Researcher: The target is a VRR-NUC domain-containing protein from Oxalobacteraceae: MKRHDCMPPPKEHEIQATFIYWVRLAEKTDWRLRLLFAVPNAGKRTRAEAAWMLAEGLRAGVPDIMLPFPSGPFVGLAIEFKRPGETTSEKQDDYITLLVDAGWLVVICTDSEAAVRTVQDYLRQEK

The starting nanobody is: QVQLQESGGGLVQAGGSLRLSCAASGSISSIKLMGWYRQAPGKEREFVAGITSGGRTKYADSVKGRFTISRDNDTVYLQMNSLKPEDTAVYYCAASSQYYAWGAEYMSYWGQGTQVTVSS

Computed backbone of the complex, before any changes:
């Protein structure tokens, strides 16, 4: 299963789910990861459900993963998952810009291993 | 891969103006941040000004009110007014495609630099 010619590329939610499996294991020995959460940006919704979520504060463009734990010069880490070759939308870019201004590190990851390394490197910064 | 090419540097008298340009080519759809950094002899490279893909700008305190960063498609400009001798440096264009942060360590691509010299 190592050759890409035989398999379709993974969808964003598959990349994210693989990353979250790692988080759930790692948080057993690193309590800081228990602060990490996913934003429910995807999924099928009825029109009424979508309206309720918007009325209750769902905001377009928020990154997929948030870790509100300060490390190094940053107040938090956010991760946006994209398949290779995909770009962020205008709403995503607008929100990400606000996060950067607020002191967040935001990282685009195209696979779960990159996201794991991103979290590990982020938490190593200390202070 | 992204290639960045600076232009517009030169010699100018104090109080004068220069406009730097940075043309980006290659896989530019992935660029999220572009900015200008400068390095004077014997000093560390420092952030000057940056612009996001969404058009938000940021400036170092030492250049606020004098420098303006702007973007037109895949070209970024730095308008430098009221130049001072302490602005003398090599100016580098930089871009990030993965990290949204302004530290030089988060920039993925760098130009070769253009010299700006401000005479007193």
């Amino acid at each position: 299963m190592k050759r890409h010619d035989c398999m379709p590329p993974p969808k964003e939610h598959e990349i994210q789910a693989t990353f979250i499996y790692w988080v759930r294991l790692a948080e057993k020995t690193d309590w800081r990861l228990r602060l990490l959460f996913a934003v429910p940006n995807a999924g099928k919704r009825t029109r009424a459900e979508a309206a309720w979520m918007l009325a209750e504060g769902l905001r377009a463009g928020v990154p997929d993963i948030m870790l509100p734990f300060p490390s190094g010069p940053f107040v938090g880490l956010a991760i946006e998952f994209k398949r290779p070759g995909e770009t962020t939308s205008e709403k995503q870019d607008d929100y990400i810009t606000l996060l950067v201004d607020a002191g967040w590190l935001v990282v685009i990851c195209t696979d779960s291993e990159a996201a794991v390394r991103t979290v590990q490197d982020y938490l190593r910064q200390e202070k | 891969q992204v290639q960045l090419q600076e232009s517009g540097g030169g010699l100018v008298q104090a109080g004068g103006s220069l406009r730097l340009s940075c043309a980006a080519s290659g896989s530019i759809s992935s660029i999220k941040l572009m900015g200008w950094y400068r390095q004077a002899p014997g000093k560390e490279r420092e952030f000057v000004a940056g612009i996001t893909s969404g058009g938000r700008t940021k400036y170092a305190d030492s250049v606020k009110g004098r420098f303006t960063i702007s973007r037109d498609n895949d070209t970024v400009y730095l308008q430098m007014n009221s130049l001072k001798p302490e602005d003398t440096a090599v100016y580098y264009c930089a871009a990030s495609s993965q990290y949204y942060a302004w530290g030089a360590e988060y920039m993925s691509y760098w130009g070769q630099g253009t010299q700006v010299t401000v005479s007193s």

How does it sit?

Modeller: The structures here are computed, and every binding outcome is a prediction from a modelled interface, not a measurement. Numbering runs sequentially along each chain.

The binder's CDR3 lies along a target strand, with Gln98 and Tyr100 making backbone hydrogen bonds to target Ile108 and Val106. Binder Tyr99 rests on target Val107, while binder Ala101 and Tyr106 meet target Phe74. From CDR2, Thr52, Ser53 and Arg56 reach a target helix at Thr97, Asp93 and Asp101. In CDR1, Lys32 hydrogen-bonds to target Thr88.

Researcher: What do p.Gln98Asn and p.Tyr100Phe do together?

Modeller: Predicted binding is improved, and this variant becomes the incumbent. Both backbone pairings persist, although Asn98 gives up contact with target Val107 and an extra hydrogen bond to Ile108. Phe100 leaves target Val100 but stays against Ile96, Val106 and Ile108. That hydrophobic patch may suit a ring without a hydroxyl, but neither mutation can be credited alone.

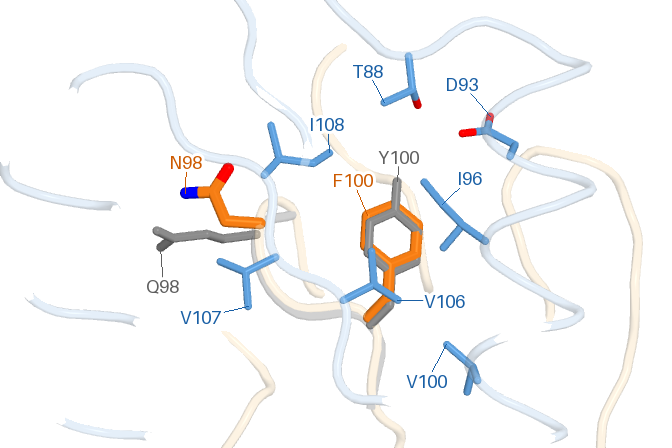
Mutations p.Gln98Asn and p.Tyr100Phe, old side chains gray and new orange, with target residues including Ile96, Val106 and Ile108 in blue. These views use one predicted model apiece and draw its polar contacts as dashes; a bond that most other predictions lack is treated as absent in the text.

Researcher: And p.Tyr106His, further along CDR3?

Modeller: It is expected to be a weaker binder. Either ring touches target Phe74, so the contacts don't explain the difference. Perhaps the smaller, more polar histidine covers it less well.

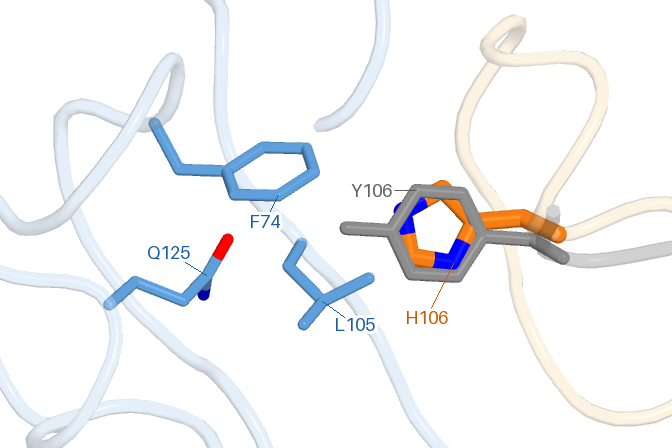
Mutation p.Tyr106His beside target Phe74, Leu105 and Gln125.

Researcher: What about p.Asn98Gln with p.Ala101Leu?

Modeller: Predicted binding is sharply reduced, and no reliable arrangement of the complex emerges. Glutamine was accommodated in the starting design, so I suspect leucine crowds the spot where alanine meets target Phe74, though the pair doesn't isolate that.

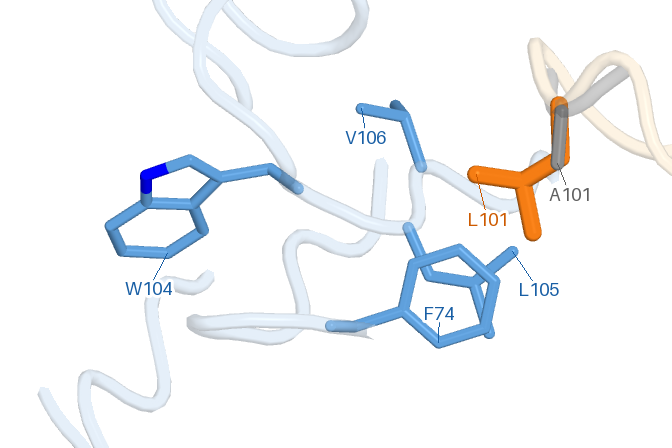
Mutation p.Ala101Leu, laid onto the incumbent's pose, near target Phe74, Trp104, Leu105 and Val106.

Researcher: How do p.Tyr99Ser and p.Tyr106Gly fare?

Modeller: They are predicted to diminish binding greatly. The rings that lay against target Val107 and Phe74 are both gone, and the binder's placement becomes uncertain. Lost hydrophobic contact at either site could be responsible.

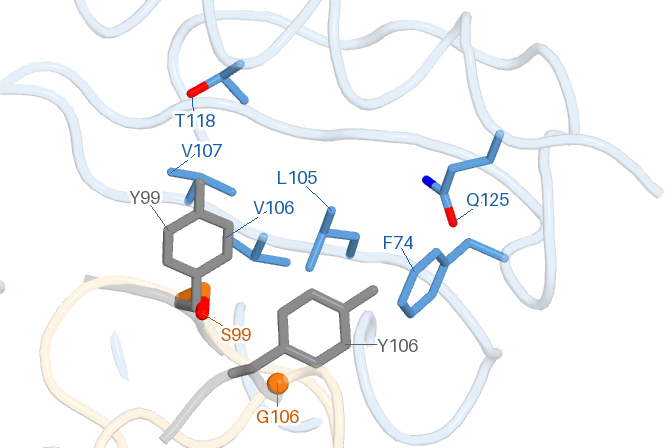
Mutations p.Tyr99Ser and p.Tyr106Gly with target residues including Phe74, Leu105 and Val107.

Researcher: What happens with p.Asn98Tyr?

Modeller: Predicted binding is reduced. Tyrosine keeps the backbone hydrogen bond to target Ile108 and adds packing against it, so the contacts offer no clear reason. Asn98 stays.

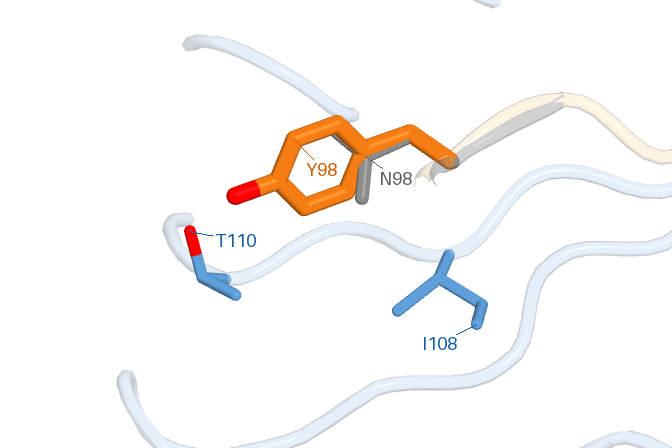
Mutation p.Asn98Tyr beside target Ile108 and Thr110.

Researcher: And p.Tyr106Glu?

Modeller: This variant is expected to be a much weaker binder, with no dependable pose. A carboxylate replaces the ring against target Phe74, and burying charge on that nonpolar surface is probably costly.

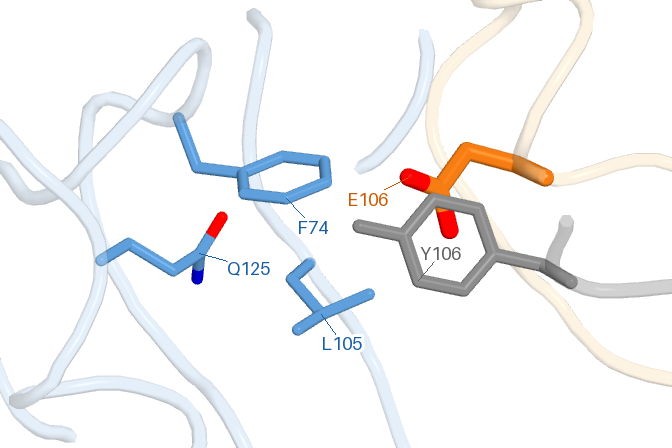
Mutation p.Tyr106Glu near target Phe74, Leu105 and Gln125.

Researcher: What about p.Tyr106Gly alone?

Modeller: Predicted binding falls steeply, and the docking is unresolved. Glycine has no side chain to cover target Phe74 and may also loosen the loop. This mutation could account for the earlier result with p.Tyr99Ser, leaving serine's own effect unknown.

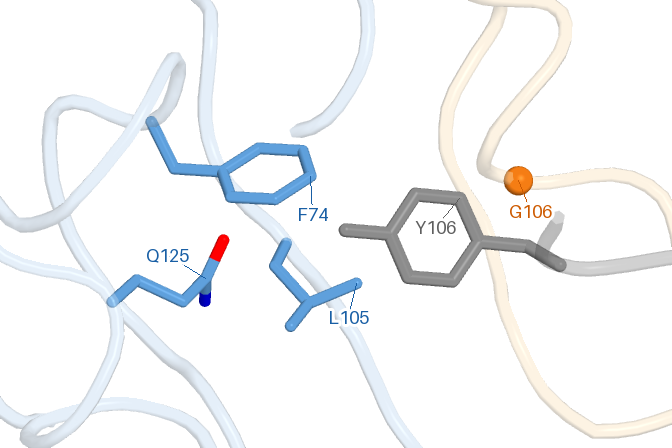
Mutation p.Tyr106Gly with target Phe74, Leu105 and Gln125.

Researcher: In CDR2, what does p.Thr52Ser do?

Modeller: It is predicted to boost binding and is carried forward. Threonine only grazed target Thr97, whereas serine nestles against it. Binder Arg56 shifts its packing from target Thr97 to Leu98, and binder Tyr99 gains a hydrogen bond to target Thr118. Dropping a methyl group may let the loop settle against the helix.

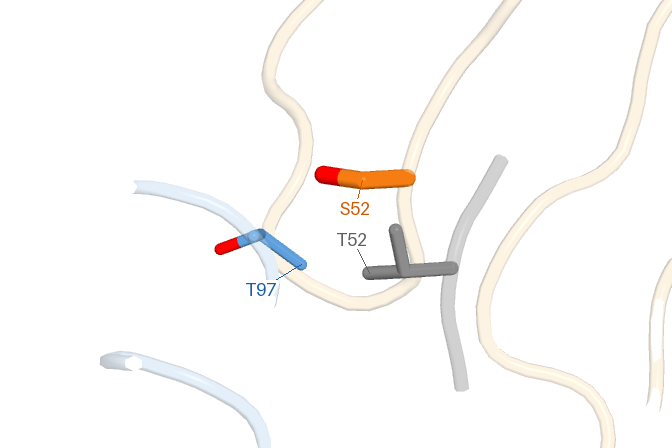
Mutation p.Thr52Ser beside target Thr97.

Researcher: Back in CDR3, how does p.Phe100Pro fare?

Modeller: Predicted binding is greatly reduced, without a trustworthy pose. Phe100 contacts target Ile96, Val106 and Ile108 and pairs with the backbone of Val106. Proline lacks both the aromatic ring and a backbone NH, so it probably disrupts packing and strand pairing together.

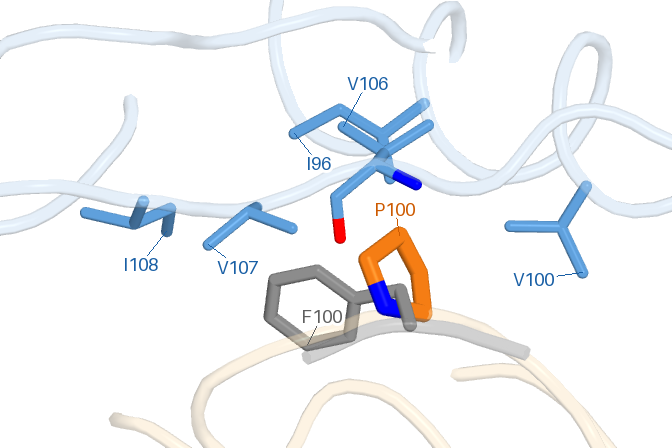
Mutation p.Phe100Pro, laid onto the incumbent's pose, among target residues including Ile96, Val106 and Ile108.

Researcher: And p.Tyr106Ala?

Modeller: A far weaker binder is expected, and its position is unclear. In the incumbent, tyrosine spans target Phe74 and Leu105, a surface that alanine's methyl is presumably too small to cover.

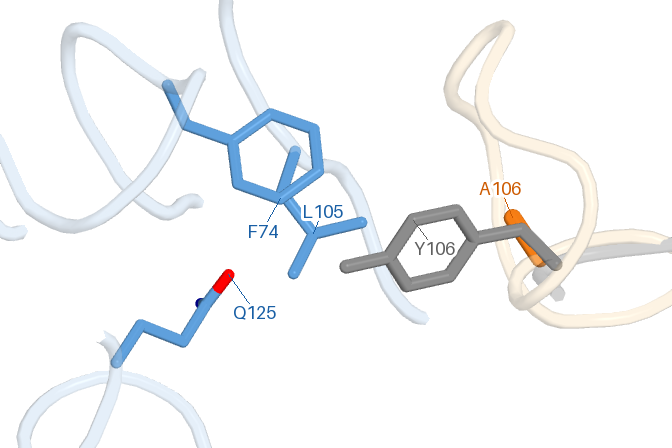
Mutation p.Tyr106Ala beside target Phe74, Leu105 and Gln125.

Researcher: What does p.Trp102Phe do?

Modeller: It is predicted to diminish binding severely. This CDR3 tryptophan leans on Val100 in the target helix, and with phenylalanine no convincing complex appears. One contact hardly explains so large a loss; the bigger indole may also support the loop's shape.

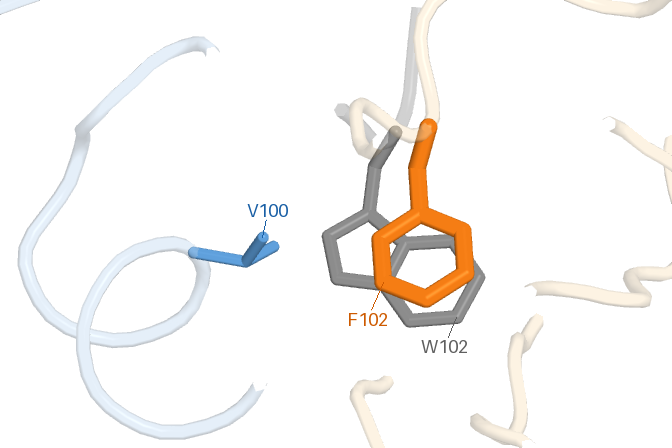
Mutation p.Trp102Phe near target Val100.

Researcher: How about p.Arg56Tyr with p.Tyr106Arg?

Modeller: Predicted binding is much reduced, with no settled orientation. Position 56 can no longer form its salt bridge to target Asp101, and a charged side chain replaces the ring over target Phe74 and Leu105. Either could hurt, and their shares can't be separated.

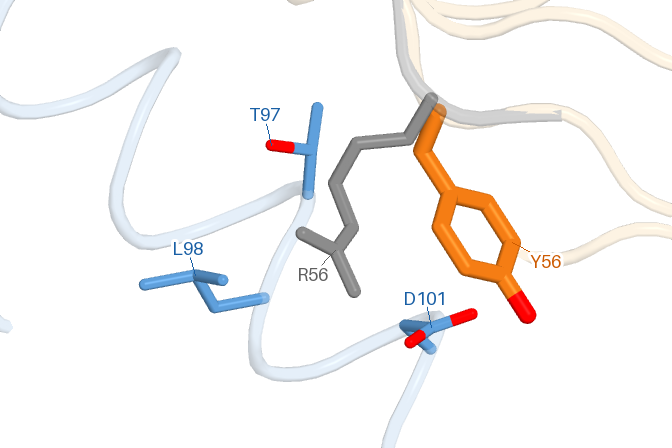
Mutation p.Arg56Tyr, laid onto the incumbent's pose, beside target Thr97, Leu98 and Asp101.

Researcher: What about p.Leu33Trp in CDR1 with p.Ser97Trp in CDR3?

Modeller: The variant is expected to be a weaker binder. Leu33 only brushed target Val100 and Ser97 had no steady partner, while the tryptophans press against target Val100 and Thr110, respectively. However, binder Ser52 loses target Thr97 to binder Arg56, binder Tyr99 loses its bond to target Thr118, and binder Lys32 switches to the backbone of target Thr88. The added bulk seems to displace existing contacts.

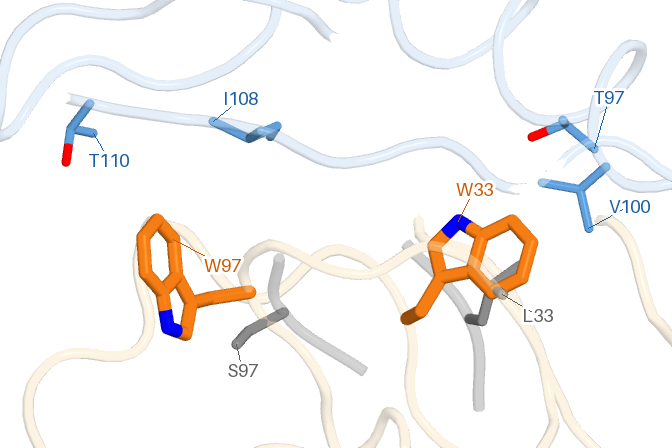
Mutations p.Leu33Trp and p.Ser97Trp with target Thr97, Val100, Ile108 and Thr110.

Researcher: And p.Ser52Gln with p.Trp102Ile?

Modeller: Predicted binding drops heavily, and the binder cannot be placed with confidence. Glutamine may be too long for the space by target Thr97, and isoleucine may not replace the indole at target Val100. The phenylalanine result makes losing Trp102 a plausible cause, without clearing glutamine.

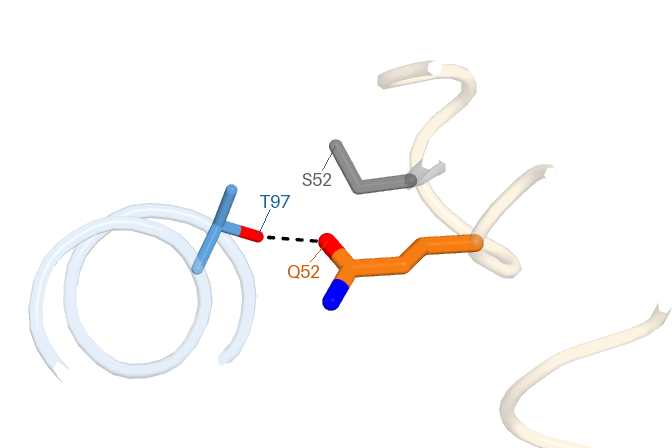
Mutation p.Ser52Gln near target Thr97.

Researcher: What does p.Ser52Ala do?

Modeller: Predicted binding is essentially unchanged, so the incumbent keeps serine. Alanine also sits against target Thr97, suggesting that small size matters more here than the hydroxyl.

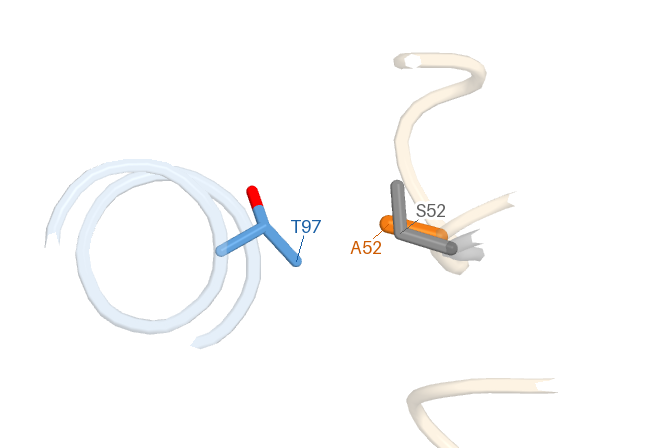
Mutation p.Ser52Ala beside target Thr97.

Researcher: And p.Tyr99Val in CDR3?

Modeller: It is expected to be a stronger binder and becomes the incumbent. Valine retains contact with target Val107 but gives up target Leu105 and the hydrogen bond to Thr118. Those losses don't explain a gain; possibly valine's preference for extended backbones steadies the strand pairing on either side.

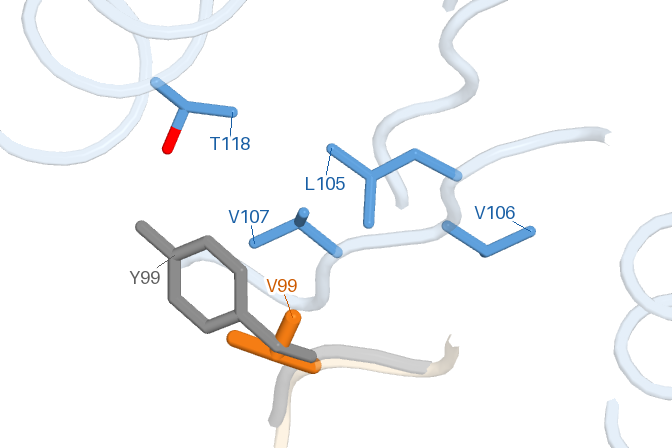
Mutation p.Tyr99Val with target Leu105, Val106, Val107 and Thr118.

Researcher: Which design is best overall?

Modeller: The one carrying p.Thr52Ser, p.Gln98Asn, p.Tyr99Val and p.Tyr100Phe. Its modelled interface is confident, and its predicted binding is far better than the starting design's.

Its sequence is: QVQLQESGGGLVQAGGSLRLSCAASGSISSIKLMGWYRQAPGKEREFVAGISSGGRTKYADSVKGRFTISRDNDTVYLQMNSLKPEDTAVYYCAASSNVFAWGAEYMSYWGQGTQVTVSS

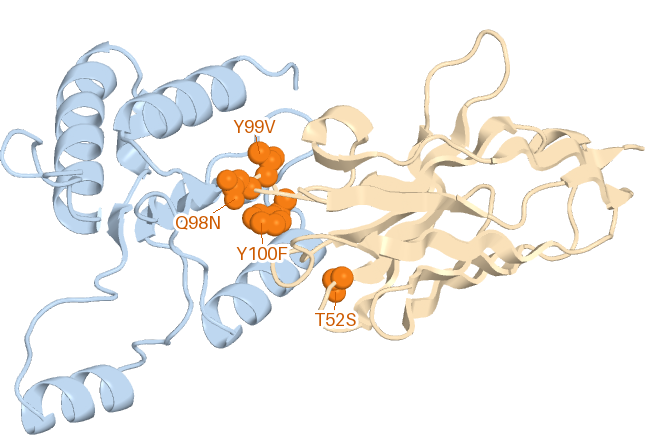
The whole final complex, target pale blue and binder pale orange, with side chains that differ from the start as orange spheres.

Researcher: So what does this target want from a binder?

Modeller: The predictions favor a CDR3 that pairs its backbone with target Val106 and Ile108. Along that stretch, the binder carries compact Asn98, branched Val99 and hydrophobic Phe100, followed by small Ala101. They also favor binder Trp102 against target Val100, and binder Tyr106 over target Phe74 and Leu105, where it hydrogen-bonds to target Gln125 in the final design.

Along the helix, the favored binder has a small residue at 52 against target Thr97, with Lys32 and Arg56 forming salt bridges to target Asp93 and Asp101, though neither charge is tested alone.

The predictions argue against proline at binder position 100, tyrosine at 98, paired tryptophans at 33 and 97, and probably bulk at 101. Every replacement tried for binder Trp102 or Tyr106 comes with reduced predicted binding, so both rings are worth keeping.